# Side-chain substitutions in a minibinder directed at a hemerythrin domain-containing protein

The target was a hemerythrin domain-containing protein from *Lacibacter*.

Target sequence: MKRAEQLQKLSHQHHNGLMAVLLLKKGIEKKAAVDVLSSFIVHCWENELRTHFIKEEVYLHPHFLHLPDLMPMYEQMKAEHHTMRRMIDAVRNGETSEELITSFYTQLEQHIRFEERELFAYIQEHILEEHFAALEKSLGVLTASACSDYPIKFWE

Starting minibinder sequence: DDADELMRYLREEYLEIAKKYKDYNDEEMRRFLKWFQRQADYYEEYAKDTDDEEDKKLLKFMAEIYKMLMRSIKKEMRRRRRRRRA

Modelled complex:
Amino acid sequence: MKRAEQLQKLSHQHHNGLMAVLLLKKGIEKKAAVDVLSSFIVHCWENELRTHFIKEEVYLHPHFLHLPDLMPMYEQMKAEHHTMRRMIDAVRNGETSEELITSFYTQLEQHIRFEERELFAYIQEHILEEHFAALEKSLGVLTASACSDYPIKFWE
Amino acid sequence: DDADELMRYLREEYLEIAKKYKDYNDEEMRRFLKWFQRQADYYEEYAKDTDDEEDKKLLKFMAEIYKMLMRSIKKEMRRRRRRRRA
Repeated sequence: MKRAEQLQKLSHQHHNGLMAVLLLKKGIEKKAAVDVLSSFIVHCWENELRTHFIKEEVYLHPHFLHLPDLMPMYEQMKAEHHTMRRMIDAVRNGETSEELITSFYTQLEQHIRFEERELFAYIQEHILEEHFAALEKSLGVLTASACSDYPIKFWE
Repeated sequence: DDADELMRYLREEYLEIAKKYKDYNDEEMRRFLKWFQRQADYYEEYAKDTDDEEDKKLLKFMAEIYKMLMRSIKKEMRRRRRRRRA
């Protein structure tokens, strides 16, 4: 099933997130320093992921309140966002390691797949066209940035 | 500001949603009040921890929305208490 046009901006940002996962996996394979990988993760969070997650929580919220059957999926999305935020806090506090980095990109990958395969598919089937128009308008204010713009090319 | 305009639009939608919570029984309303309070607290703390002004604005909006929903429920519960006494 094609992704509804109104969700395509979020799906494009999910592609950037999966690219970040790939780059981190390559970094681990190439034995990049944990500090370099940690700085990259914080860079991705501050420049794209945090705002992306907040906008999902805010702009999808009224649609879930209209459709109570979707509330468990909304709560799962929010809980997964919170888990990754706690991991970022740990990295910022110097509690970083190869294990934490691996946990982060695993969570990020699983989260994006949950949103694409379950959450967005369900939203497309249940949200009225008029709510999609409001959603598209809200997502038009997202500023896209690519994690691959990070100046230290540790994955090469 | 497009984000401010959109938040004004969403606020009107939430006022309509708020009316639906008036159809629940008292026990369900009490459960919603507890849940909304936790959500409002969550987003207020998140906003305090966030330096980006646009992200902070969105997080504060979520806290405000949950507080508005709570006010709607509390108003209905007071109305029911008055009618039971009459």

All structures and binding outcomes described here were computed, and none was measured.

## 1. Variant Y46V

Y46V, in the binder's second helix, was predicted to impair binding relative to the starting sequence, which remained the working design. The tyrosine had rested against target I54 and R85, whereas valine reached only R85. The binder also shifted, and its E5 and E13 lost polar contacts, suggesting that the large ring had helped to seat it.

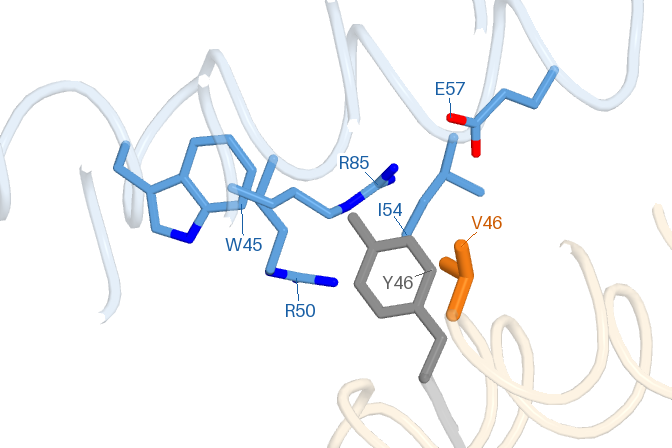
Y46V near target I54 and R85, with the old side chain in gray, the new one in orange and target residues in blue. Here and below, any dashes link polar atoms that lie close in one sampled model; a bond that most other predictions lack is treated as absent in the text.

## 2. Variant I17F

In the first helix, I17F was also predicted to impair binding. Isoleucine had lain against target P62, L65 and H66, but phenylalanine kept only L65, and binder Y14 lost its contact with P62. Although both side chains are hydrophobic, a rigid ring probably fitted this surface less well than a compact, branched chain.

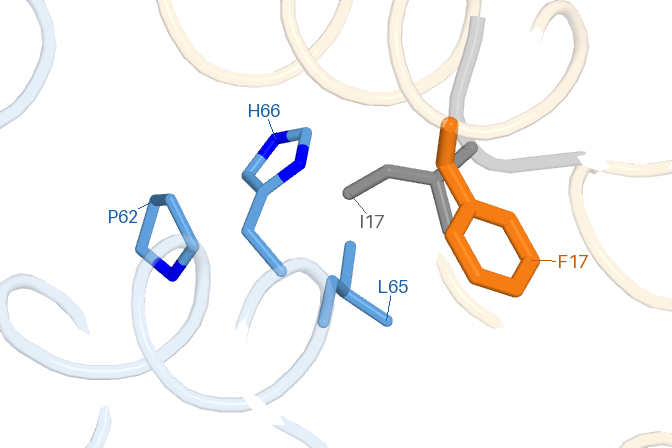
I17F beside target P62, L65 and H66.

## 3. Variant L59Y

A large impairment of binding was predicted for L59Y, in the third helix. The leucine had packed against target I54, but the variant could not be placed on the target with confidence. Tyrosine may have been too bulky or too polar, although no dependable contacts were available to support either explanation.

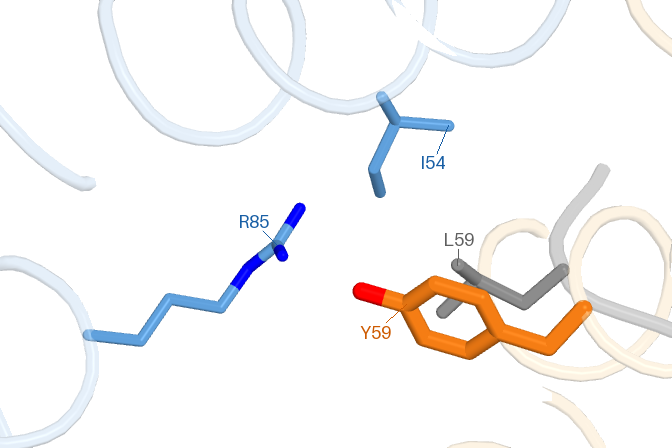
L59Y with target I54 and R85.

## 4. Variant Y42F

Y42F, in the second helix, was predicted to impair binding severely. Tyrosine had packed against target K78 and H82 and formed a hydrogen bond with H82. Phenylalanine still touched H82 but lost both that bond and the K78 contact. Since the two residues differ only by a hydroxyl, this group probably anchored the ring in place.

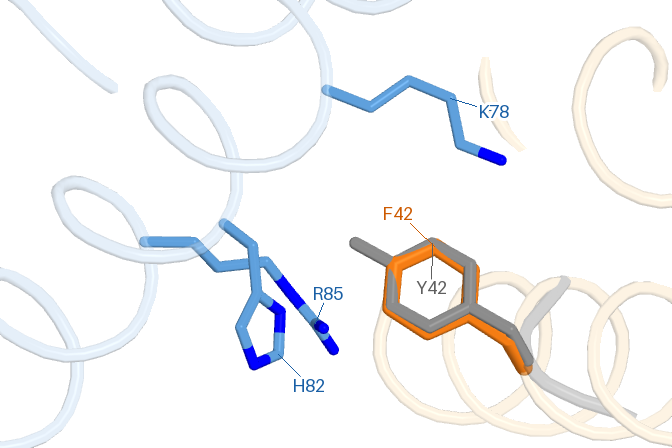
Y42F among target K78, H82 and R85.

## 5. Variant Y42E

Glutamate at the same position, Y42E, likewise greatly impaired predicted binding. It only grazed target H82, replacing neither the tyrosine's packing nor its hydrogen bond, and binder I17 and K20 lost their contacts with target H66. Together with Y42F, this suggested that the site needed ring and hydroxyl together, and that nearby basic residues were not enough to favor an acid.

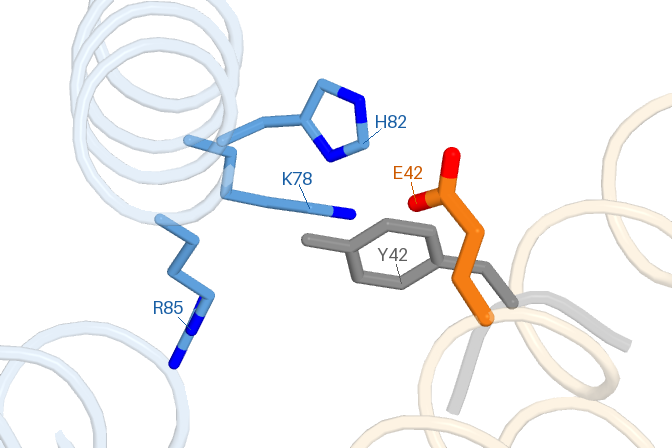
Y42E among target K78, H82 and R85.

## 6. Variant L58V

Shortening a third-helix side chain through L58V was predicted to impair binding. The binder's leucine had spanned target I54, K55 and V58, of which valine reached only the last. The binder moved on the target, exchanging polar contacts in its first helix for new ones in its second. Valine appeared too short to cover this largely hydrophobic patch.

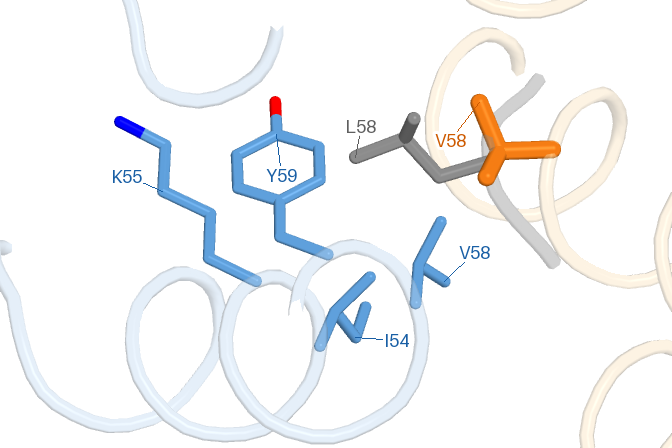
Binder mutation L58V facing target I54, K55, V58 and Y59.

## 7. Variant M62V

The prediction for M62V, one turn further along, was again for impaired binding. Methionine had extended across target V58 and H61, while valine touched V58 alone, and neighboring binder F61 lost its own contact with that residue. The likely cause was reduced reach, although valine's poor helix-forming tendency may have contributed.

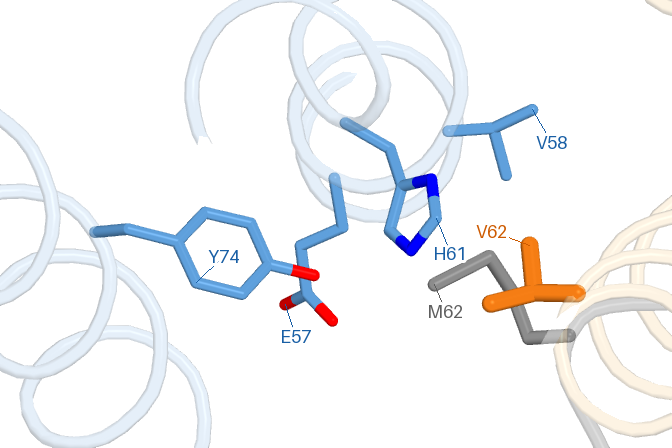
M62V near target V58 and H61.

## 8. Variant D55H

D55H, in the third helix, was predicted to impair binding sharply. Aspartate had formed a salt bridge with target R50 and a hydrogen bond with T51, while packing against T51 and I54. Histidine preserved the hydrogen bond and packing, and also touched R50, but the salt bridge was gone. Alongside several losses elsewhere, this pointed to a need for negative charge opposite the arginine.

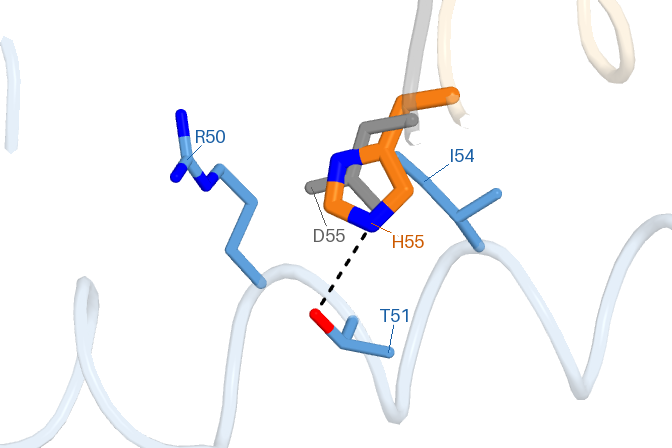
D55H opposite target R50, T51 and I54.

## 9. Variant L58F

Enlarging binder position 58 through L58F impaired predicted binding. Phenylalanine retained the leucine's contacts with target K55 and V58 but missed I54, and binder Y42 lost its packing against target K78. Both a smaller and a larger residue had now given up I54, suggesting that leucine's shape mattered more than hydrophobic bulk.

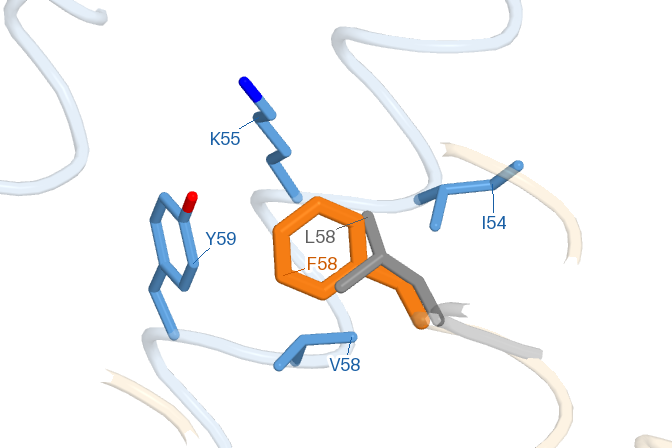
Binder mutation L58F facing target I54, K55, V58 and Y59.

## 10. Variant Y14L

Y14L, in the first helix, left predicted binding essentially unchanged and was not retained. Tyrosine had hydrogen-bonded to target H61 and packed against H61, P62 and L65, whereas leucine made no persistent contact. The binder shifted, bringing its L10, Y21 and F32 against target P62, the L65 backbone and M71, respectively. These gains may have offset the losses.

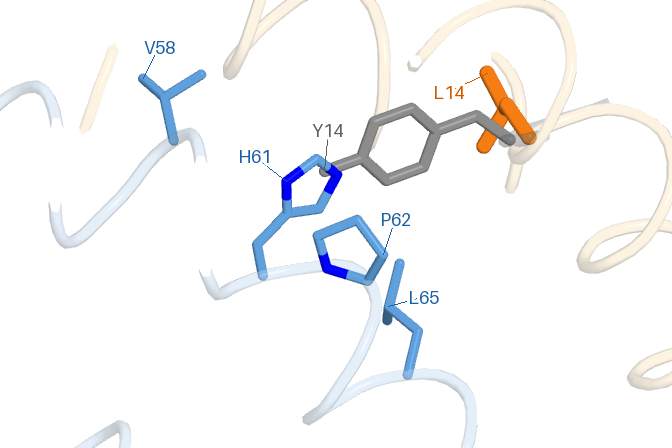
Y14L near target H61, P62 and L65.

## 11. Variant E13M

E13M, also in the first helix, was predicted to improve binding, and this variant became the working design. Glutamate had hydrogen-bonded to target H66 and H131, whereas methionine packed against P62 and H131. Binder K20 also lost its hydrogen bond to H66. A flexible, nonpolar chain lying against proline and histidine rings was apparently worth more than these bonds, perhaps because it avoided the cost of stripping water from a charged group.

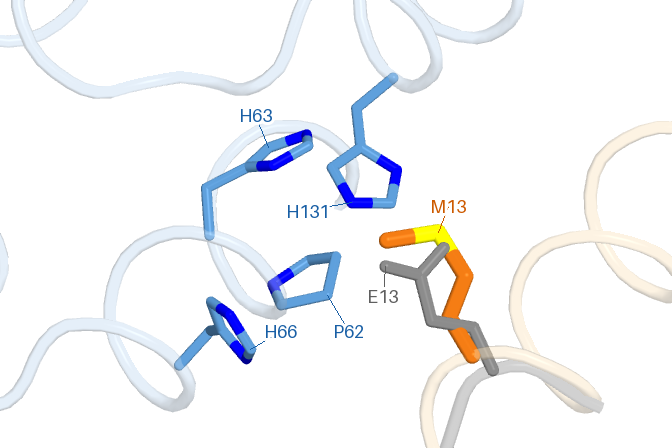
E13M among target P62, H63, H66 and H131.

## 12. Variant D55E

Added to the new working design, D55E made no appreciable difference to predicted binding, and aspartate was kept. Glutamate preserved the salt bridge with target R50, the hydrogen bond with T51 and the contact with I54, while its packing moved from T51 to R50. The contrast with D55H supported the inference that charge mattered more here than exact length.

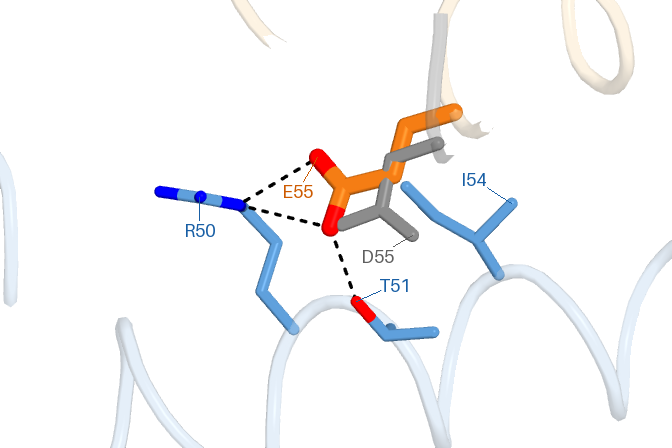
D55E opposite target R50, T51 and I54.

## 13. Variant I17Y

I17Y was predicted to impair binding. In the working design, isoleucine had touched target P62 and L65, but tyrosine contacted only L65, and binder Y42 lost its packing against target K78. The hydroxyl found no partner, and the loss of P62 repeated the pattern seen with phenylalanine, consistent with a poor fit for aromatic rings.

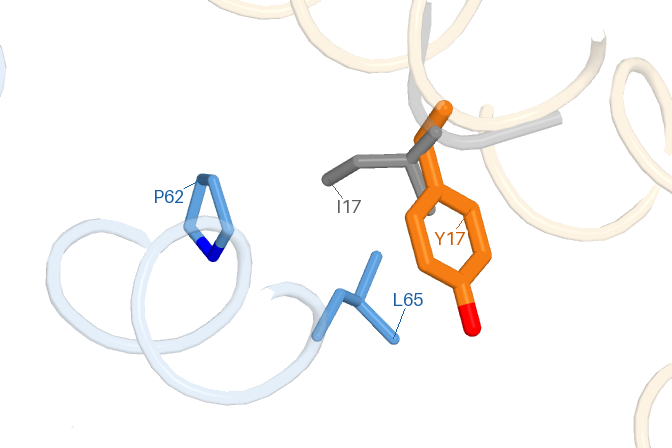
I17Y beside target P62 and L65.

## 14. Variant L6M

Improved binding was predicted for L6M, early in the first helix, and it joined E13M in the working design. Methionine touched the same target residues as leucine, namely Y59, A134 and S138, so its own contacts did not explain the gain. However, binder Y9 acquired a hydrogen bond to target H131, and binder L10 packed against target V58 and P62. The unbranched side chain may have let the helix settle more closely.

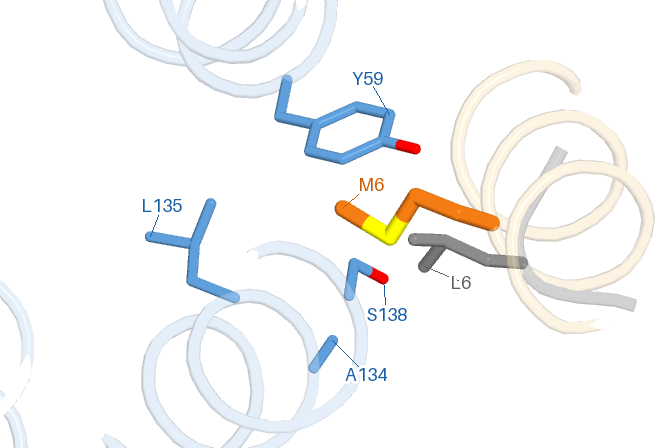
L6M near target Y59, A134 and S138.

## 15. Variant M6Q

Replacing that methionine through M6Q was predicted to impair binding. Glutamine kept the contact with target S138 and hydrogen-bonded to the backbone of K137, but left Y59 and A134. The recently gained contacts of binder Y9 and L10 also disappeared. Because glutamine and methionine are similar in length, the site appeared to prefer a nonpolar side chain.

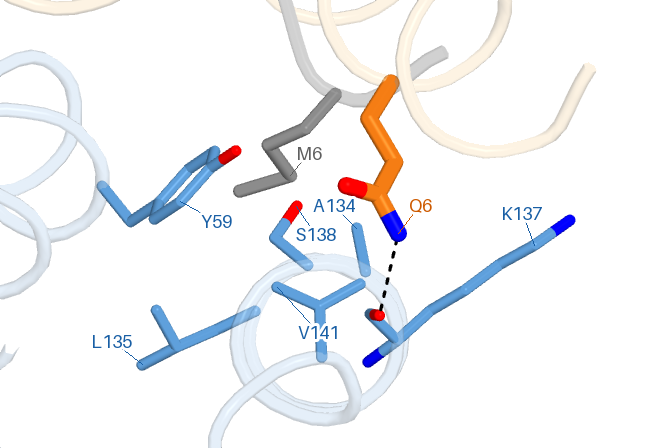
M6Q near target Y59, A134, K137 and S138.

## 16. Variant D49E

Predicted binding was about the same with D49E, in the second helix, and the mutation was not carried forward. Aspartate had made no lasting contact with the target, while the longer glutamate formed a salt bridge with target R85. This pair may have been too exposed to water to contribute much, a reminder that an added interaction need not improve a design.

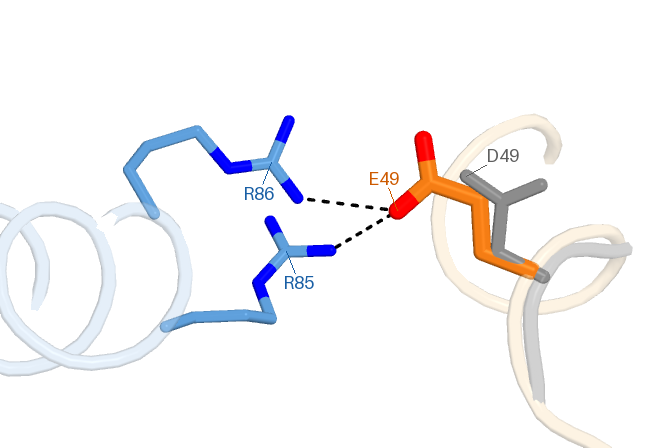
D49E near target R85 and R86.

## 17. Variant I17Y

Introduced into the working design that now carried both methionines, I17Y was again predicted to impair binding. Isoleucine had contacted target P62, L65 and H66, and tyrosine once more kept only L65. The change at position 6 had evidently not made this site any more suitable for a ring.

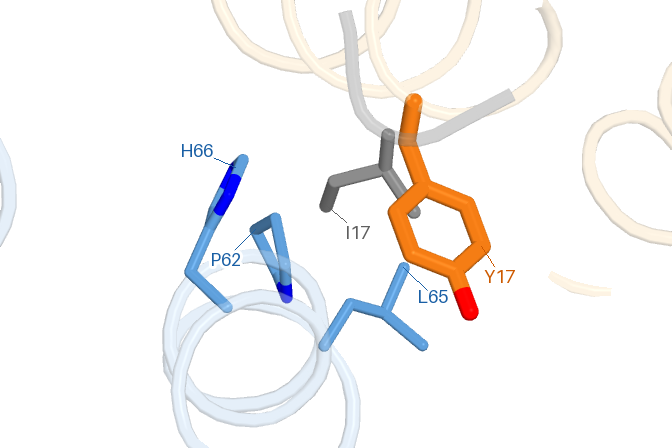
I17Y beside target P62, L65 and H66.

## 18. Variant M13V

M13V was predicted to impair binding. Methionine had stretched across target P62, H63 and H131, whereas valine reached only H131. Binder Y9 also lost its hydrogen bond to H131, and binder L10 its packing against target V58 and P62. The benefit of methionine over glutamate therefore seemed to involve reach as well as nonpolar character.

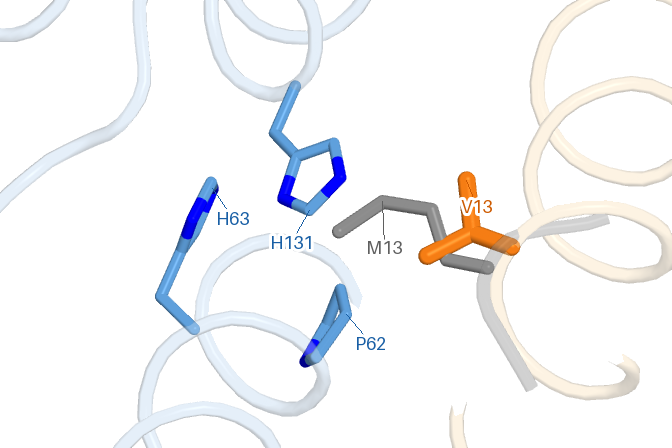
M13V among target P62, H63 and H131.

## The final design and the preferences of the target

The best design differed from the start by L6M+E13M. It was predicted to bind better than the starting minibinder, and its interface was modelled with confidence.

Final minibinder sequence: DDADEMMRYLREMYLEIAKKYKDYNDEEMRRFLKWFQRQADYYEEYAKDTDDEEDKKLLKFMAEIYKMLMRSIKKEMRRRRRRRRA

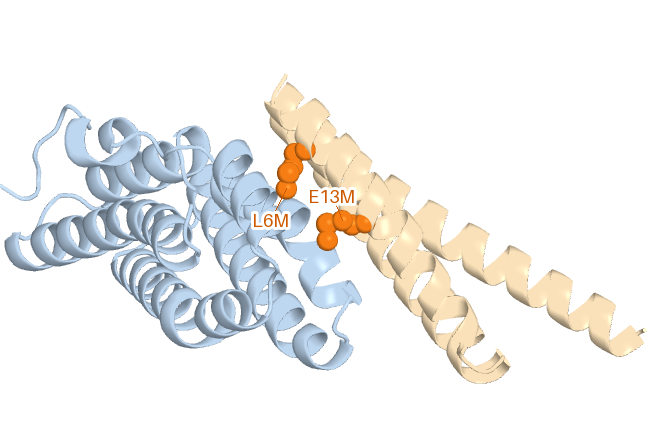
The whole final complex, with the target in pale blue, the binder in pale orange and the side chains changed by L6M+E13M as orange spheres.

Along the binder's first helix, the predictions favored long, flexible, nonpolar side chains at position 6, against target Y59, A134 and S138, and at position 13, against target P62, H63 and H131. Methionine did best among the residues tried at both. Position 17 favored isoleucine against target P62, L65 and H66, while position 14 tolerated leucine with a shift in pose.

In the second helix, the predictions strongly favored tyrosine at position 42, packing against target K78 and H82 and hydrogen-bonding to H82. Tyrosine was also preferred at position 46, across target I54 and R85. In the third helix, they favored either acidic residue at position 55, opposite target R50, together with binder L58, L59 and M62 over the surface formed by target I54, V58 and H61.

The predictions argued against aromatic rings at binder positions 17 and 58, tyrosine at 59, valine at 13, 46, 58 or 62, glutamine at 6, and loss of the hydroxyl at 42 or the charge at 55. An extra salt bridge from position 49 offered no evident gain. Overall, they favored keeping the polar anchors at binder positions 42 and 55 while fitting nonpolar side chains of suitable length and shape to the target's helices.